The target is a CBS domain-containing protein from Actinomycetes.

Target sequence: MVADPKTLPSHASVTAARDAFADEHVHLLLLVEGRELVGTLTRDDLAGEHPPQMSALDLATLEGRVIAPDVPLDEAGARMRDTGRRRLAVVDGEGRLLGLLCLKRHGRGFCTAEDLASRRSSQA

Starting minibinder sequence: SNNGEEMDEEEASMASYYLIQGVLKGMTLEEIREYLREVDEELYVLFEANPEWFREEYEKYKRILQ

Backbone model:
């Protein structure tokens, strides 16, 4: 899962995006034009009623969901805590998608004890 | 992996992030391993336990990033 994020073309419909999210392992959907990342989507972004032919890009955003590959991991982790995001698309200076950074669990030095407690409470 | 829990998704994504950074800097896989030893002991241990995974991932990013 780490190196092969789920992508769709930039012109993908809402229906296509929902179909991609039928795979329960997909948490962030990446819209690309060629190799360029032009949008991201979560299941929440697709929630509610939308026309099936609507462009998924119209519901997508890049804000708070991208990071440059040269950002140190501790700084990346701090950004993820600040935004509440567990996944960031790794994008170079030309806007090309390189991969996906996922920091869901602790034990690697960046998540707080508070973050862990939140996850376990939700499970109950 | 056939060993199971050698890396969960978070650990693998962190490892891949270091591999991307190393490839972009022109580092060899051995240089990346040595770097991990200095900056992320837990990932270094995972590298030592999963050398084939790290090699395959490194080669993938070499092809992608050129």
């Amino acid at each position: 899962m780490v190196a092969d994020p789920k992508t769709l073309p930039s012109h993908a419909s809402v229906t296509a995006a929902r179909d991609a999210f039928a795979d329960e392992h997909v948490h962030l959907l990446l819209l690309v034009e060629g190799r360029e990342l032009v949008g991201t989507l979560t299941r929440d972004d697709l929630a509610g009623e939308h026309p099936p032919q609507m462009s998924a890009l119209d519901l997508a955003t890049l804000e708070g969901r991208v990071i440059a590959p040269d950002v140190p991991l501790d700084e990346a982790g701090a950004r993820m805590r600040d935004t509440g995001r567990r996944r960031l698309a790794v994008v170079d200076g030309e806007g090309r998608l390189l991969g996906l950074l996922c920091l869901k669990r602790h034990g690697r030095g960046f998540c707080t004890a508070e973050d862990l407690a939140s996850r376990r409470s939700s499970q109950a | 992996s056939n060993n199971g829990e050698e890396m969960d998704e978070e650990e693998a994504s962190m490892a891949s992030y270091y591999l991307i950074q190393g490839v972009l800097k022109g580092m060899t896989l051995e240089e990346i391993r040595e770097y991990l030893r200095e900056v992320d002991e837990e990932l270094y241990v995972l590298f030592e336990a999963n050398p084939e995974w790290f090699r395959e991932e490194y080669e993938k990013y070499k092809r992608i990033l050129q």

All structures and effects described here are computed rather than measured, with each outcome drawn from a comparison of predicted interfaces.

## Trial 1: M14D and L46I

The binder mutations M14D, in helix 1, and L46I, in helix 3, are together predicted to be harmful. In the starting design, which serves as the first incumbent, M14 rests against the target's L73 and L103, while L46 has no stable contact. The variant cannot be placed reliably on the target. A likely reason is that aspartate brings a charge between two leucines, which cannot replace the water it would lose on burial.

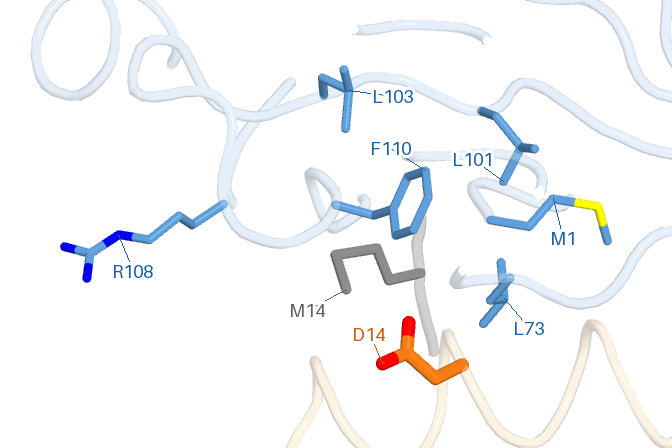
M14D near target L73, L101 and L103, with the old side chain in gray, the new one in orange and target residues in blue. Dashes in these pictures mark polar contacts in a single prediction; the discussion ignores those that don't recur across predictions.

## Trial 2: I20E and E42A

With I20E in helix 1 and E42A in helix 3, predicted binding is reduced. The binder's I20 only grazes target P69 and L98, and E42 has no lasting partner in this design. No dependable binding mode emerges for the variant. Even a lightly engaged position may be a poor place for a carboxylate when its neighbors are nonpolar, although the loss of E42 could also contribute.

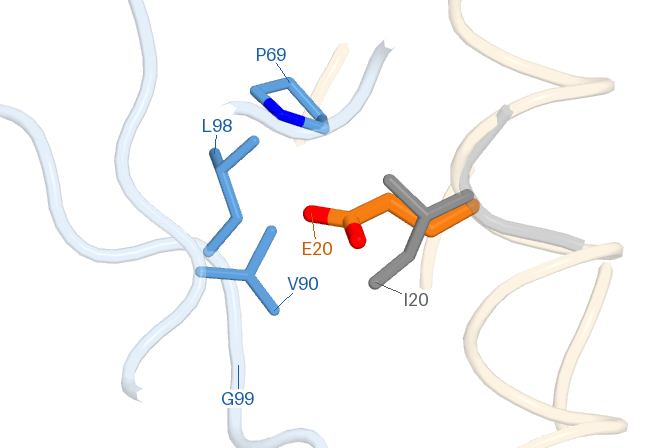
I20E, laid onto the earlier design's pose, near target P69, V90 and L98.

## Trial 3: D8A and Y17P

Combining D8A, in the loop before helix 1, with Y17P, within that helix, gives a poorer predicted binder. D8 merely brushes target R105, but Y17 is deeply engaged. Its ring lies among target P69, V71, L73, V90 and L101, and it hydrogen-bonds to the backbone of A68 and V71. Proline offers neither ring surface of that size nor a hydroxyl, and it tends to break helices, which may explain why the variant's placement is uncertain.

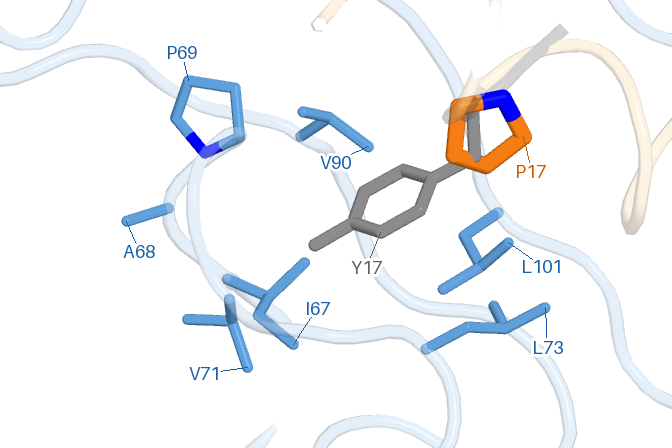
Y17P, laid onto the earlier design's pose, among target A68, P69, V71, L73, V90 and L101.

## Trial 4: E6H and I64L

E6H, in the N-terminal loop, and I64L, in helix 4, are jointly predicted to be helpful. Binder position 6 has no regular target contact before or after, and position 64 keeps its backbone hydrogen bond to target R35. The contacts therefore do not explain the gain. Leucine generally suits a helix better than isoleucine, but neither mutation can be credited alone. Both pass into the new incumbent.

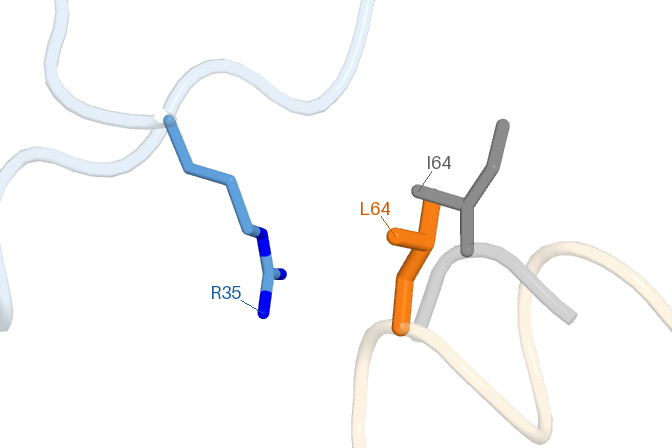
I64L beside target R35.

## Trial 5: G4Y and L24M

Predicted binding is improved by G4Y, in the N-terminal loop, together with L24M, in helix 1. The new tyrosine lightly meets target M1 and V2, where glycine had no consistent contact, and methionine keeps leucine's contact with target P69. The binder also shifts, and its loop residue D40 gains a salt bridge to target R108. The benefit may come from this repositioning as much as from either side chain. The incumbent now includes both mutations.

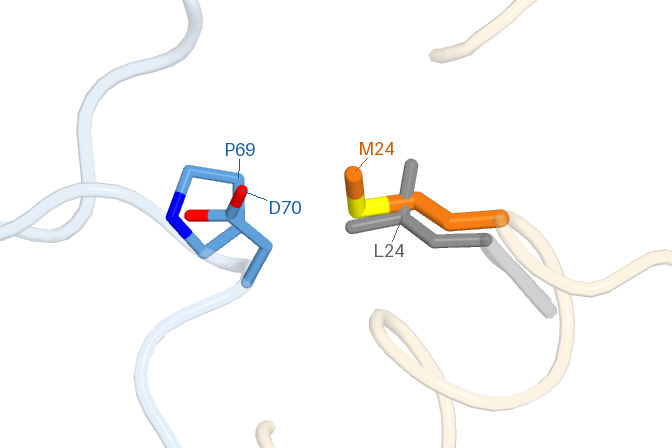
L24M next to target P69 and D70.

## Trial 6: E10R and L64E

The pairing of E10R in helix 1 with L64E in helix 4 yields a much poorer predicted binder. In the incumbent, E10 lies against target C102 and K104, and the backbone of L64 bonds to target R35. The variant has no well-defined position on the target. Arginine plausibly fits badly near the positive K104. Glutamate at 64 could in principle keep a backbone bond, so any cost there presumably arises from the side chain.

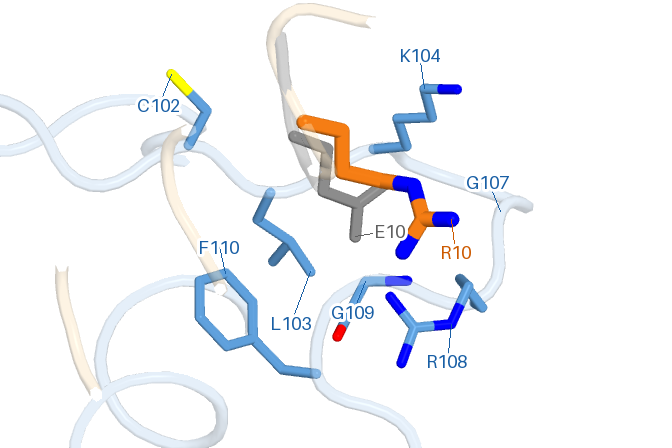
E10R, laid onto the earlier design's pose, near target C102, K104 and R108.

## Trial 7: Y17W and E42H

Y17W in helix 1 and E42H in helix 3 sharply reduce predicted binding, leaving the arrangement of the complex in doubt. Tryptophan is aromatic, but it may be too bulky for the site lined by target P69, V71, L73, V90 and L101, and it lacks the hydroxyl with which tyrosine reaches the target backbone. Meanwhile, binder E42 forms a salt bridge with target R108 in the current incumbent, and a mostly neutral histidine is unlikely to replace it.

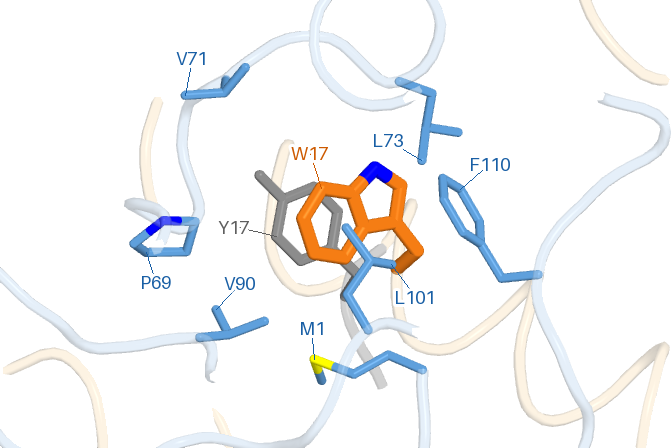
Y17W among target P69, V71, L73, V90 and L101.

## Trial 8: M24I and L43A

M24I in helix 1, combined with L43A in helix 3, is predicted to be harmful. Isoleucine still meets target P69, while alanine gives up leucine's faint contact with target R108. The binder moves, so that its E11 pairs with R108 and its M14 settles against target L73. However, D40 loses its bridge to R108, and binder Y61 loses a hydrogen bond to the backbone of target L98. The new contacts apparently do not make up for those displaced.

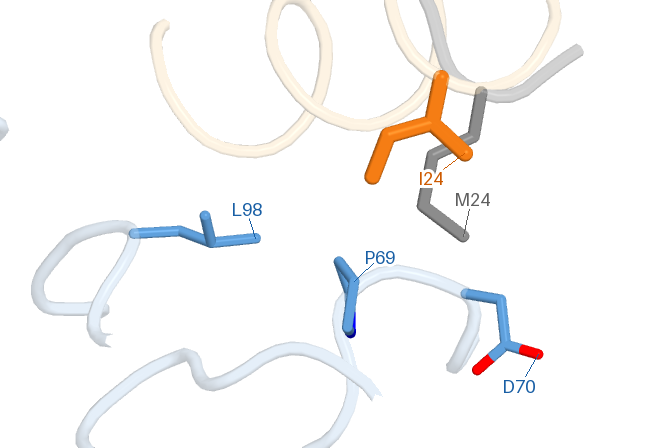
M24I near target P69, D70 and L98.

## Trial 9: A12S and Q21E

Two conservative-looking mutations in helix 1, A12S and Q21E, are predicted to be very harmful. A12 only skims target V2 and A3, whereas Q21 hydrogen-bonds to the backbone of target P69 and V71. Glutamate has nearly the shape of glutamine but cannot donate a hydrogen bond to a backbone carbonyl, and it brings negative charge near target D70. That is the likelier reason why no trustworthy complex is found, though A12S is not tested separately.

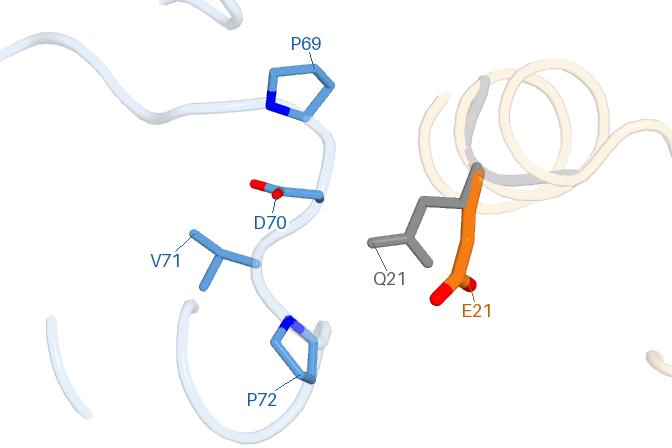
Q21E, laid onto the earlier design's pose, beside target P69, D70 and V71.

## Trial 10: E9K and D40N

Predicted binding falls steeply with E9K in helix 1 and the loop mutation D40N. Each removes a binder carboxylate from a salt bridge: E9 pairs with target R87 while also contacting C102, and D40 pairs with target R108. Lysine would face a like charge, and asparagine keeps aspartate's shape without its charge. The variant's orientation is unresolved, consistent with these arginines helping to position the binder.

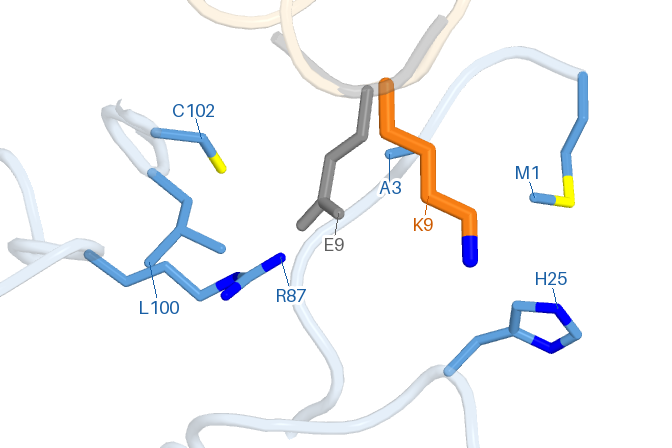
E9K, laid onto the earlier design's pose, near target R87, L100 and C102.

## Trial 11: E5K and Y17F

The variant carrying E5K in the N-terminal loop and Y17F in helix 1 is a poorer predicted binder. Position 5 has no persistent target contact in either form. Phenylalanine stays against target P69, L73, V90 and L101, but the bonds to the A68 and V71 backbone disappear along with the hydroxyl. Binder D8, D40 and Y61 also lose their polar links to target K104, R108 and L98, respectively. The ring alone seems able to occupy the site, while the hydroxyl may fix the binder's alignment.

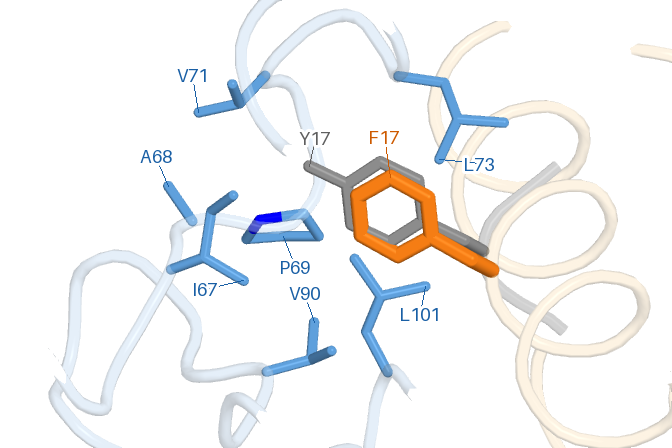
Y17F among target A68, P69, V71, L73, V90 and L101.

## Trial 12: E9I and E10D

E9I and E10D, adjacent in helix 1, make a far poorer predicted binder. Isoleucine cannot maintain E9's salt bridge to target R87. Aspartate preserves E10's charge but has less reach toward target C102 and K104, and it favors helices less. Either change could account for the lack of a convincing docked structure.

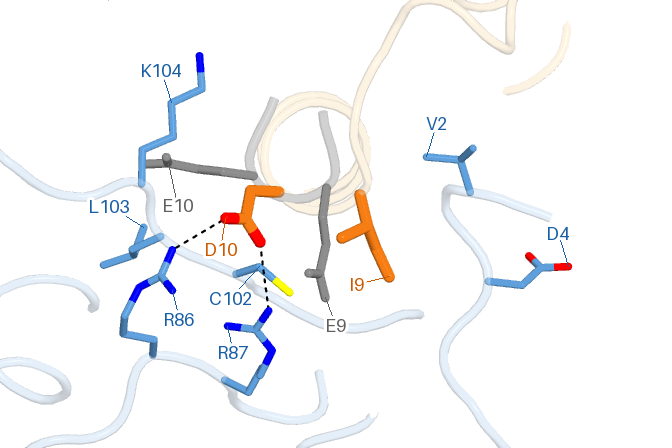
E9I and E10D near target R87, C102 and K104.

## Trial 13: E9W and L64S

E9W in helix 1 and L64S in helix 4 are predicted to do considerable harm, and the binder's location becomes uncertain. Tryptophan might cover target C102, but like lysine and isoleucine it offers R87 no counter-charge. Serine, like the earlier glutamate, puts a polar group at binder position 64, whose backbone bonds to target R35. Both comparisons are suggestive, although neither position is varied alone.

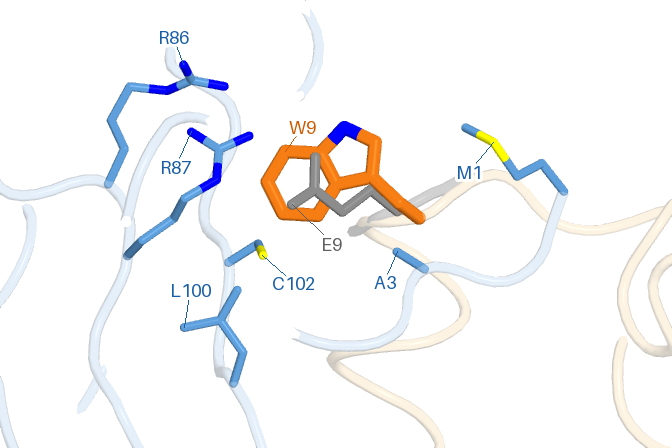
E9W, laid onto the earlier design's pose, near target R87, L100 and C102.

## Trial 14: E10I and Y17L

With both E10I and Y17L in helix 1, predicted binding is greatly reduced and no credible pose remains. Leucine matches the nonpolar character of target L73, V90 and L101, but it has neither tyrosine's flat ring nor its bonds to the A68 and V71 backbone. Isoleucine also removes the negative charge beside target K104. Hydrophobicity alone appears insufficient for this pair of positions.

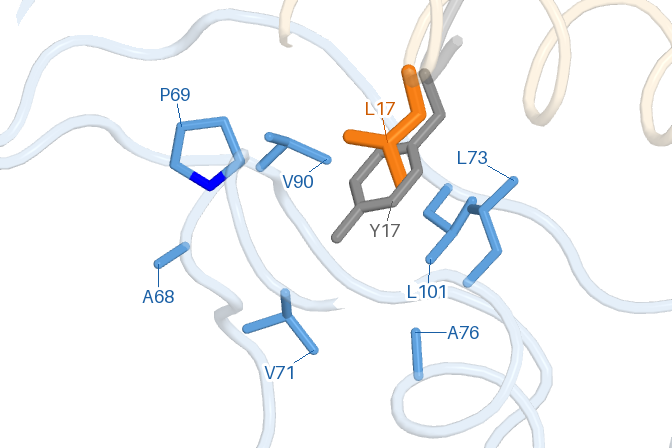
Y17L among target P69, V71, L73, V90 and L101.

## Trial 15: M14F and L43W

Introducing M14F in helix 1 and L43W in helix 3 is predicted to be harmful. M14 makes only marginal contact with target L73 and R108 in the incumbent, whereas phenylalanine sits against L73, L101 and F110. Tryptophan loses L43's slight contact with R108. The binder shifts, bringing its Y61 against target L98 but breaking the bridge from its D40 to R108. As in trial 8, added nonpolar contact may not repay a disturbed pose.

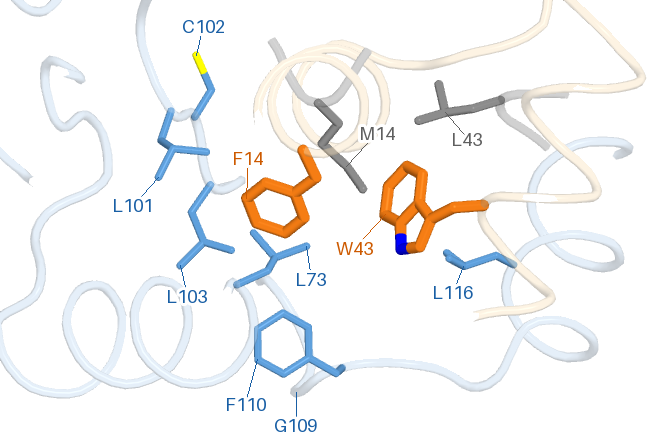
M14F and L43W, with target L73, L101, L103 and F110 drawn.

## Trial 16: E10G and Y17H

The helix 1 mutations E10G and Y17H produce a much poorer predicted binder. Histidine retains much of tyrosine's nonpolar contact and still bonds to the target backbone, but at P69 and V71 rather than A68 and V71, and the pose moves. Glycine keeps only a trace of E10's contact with target C102 and K104. A shorter ring may pull the helix out of register, and glycine may also make that helix less stable.

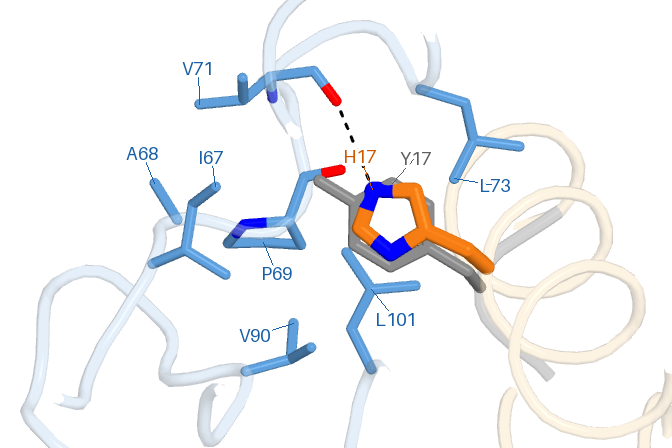
Y17H among target A68, P69, V71, L73, V90 and L101.

## Trial 17: E5K and D8T

E5K and D8T, both in the N-terminal loop, markedly reduce predicted binding. Position 5 again stays clear of the target, while threonine loses the salt bridge that D8 makes with target K104. In the shifted complex, binder M14 gains contact with target L73, but binder Y61 no longer bonds to the L98 backbone. Both mutations make the loop less negative, which probably suits this basic part of the target poorly.

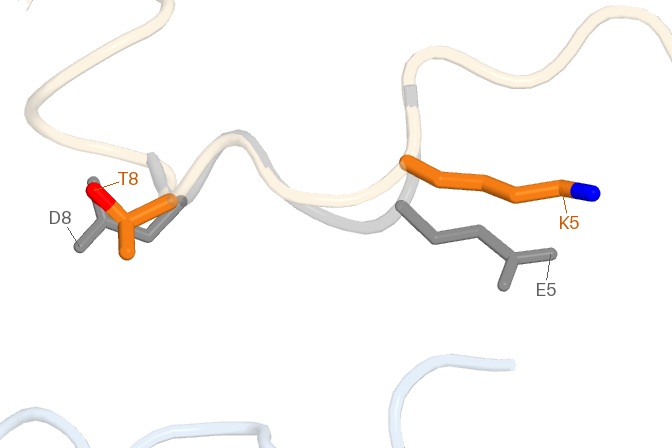
D8T and E5K, with the old binder laid onto the new pose and no target residue close enough to be drawn.

## Trial 18: M14I and T28S

M14I in helix 1 and the loop mutation T28S together give a better predicted binder. Isoleucine rests against target L103, replacing methionine's glancing contacts with L73 and R108. Position 28 has no sustained target contact either way. Given the results with aspartate and phenylalanine, a compact nonpolar side chain seems to suit position 14, although T28S may share the credit. Both mutations are kept.

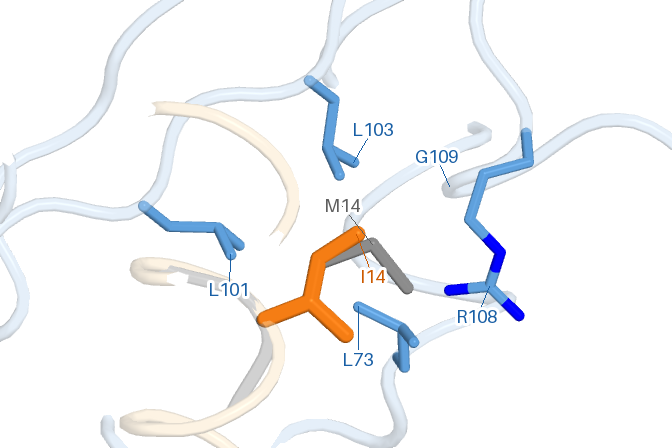
M14I near target L73, L101, L103 and R108.

## The resulting design

The best design overall carries G4Y, E6H, M14I, L24M, T28S and I64L. It is a far better predicted binder than the starting design, and its interface is modelled with confidence.

Final sequence: SNNYEHMDEEEASIASYYLIQGVMKGMSLEEIREYLREVDEELYVLFEANPEWFREEYEKYKRLLQ

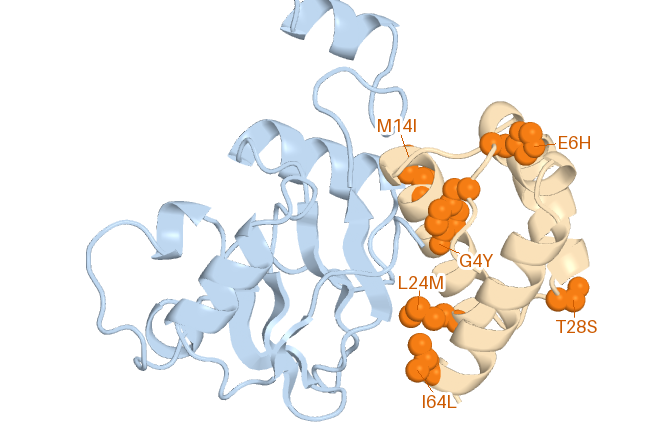
The whole final complex, with the target in pale blue, the binder in pale orange and side chains that differ from the start as orange spheres.

## What the predictions favor

Because mutations come in pairs, the preferences of single positions are inferences. The predictions favor an interface built on binder helix 1, with tyrosine at 17 setting its ring among target P69, V71, L73, V90 and L101 and its hydroxyl against the backbone. Every variant replacing it fares worse. Binder Q21 and S13 add hydrogen bonds to the target backbone, at P69 and V71 and at C102, respectively.

Around this center, the predictions favor nonpolar contacts: binder I14 with target L103, Y18 with L73, I20 and L65 with L98, and M24 with P69. In helix 4, Y61 bonds to the backbone of target L98, and leucine suits position 64 beside target R35.

At the edges, they favor acidic binder residues facing the target's basic ones: E9 for R87, D8 and E10 near K104, and D40 and E42 for R108. They disfavor removing or reversing those charges, placing carboxylates at 14, 20 or 21, putting polar residues at 64, and adding bulk that displaces the binder from its polar contacts.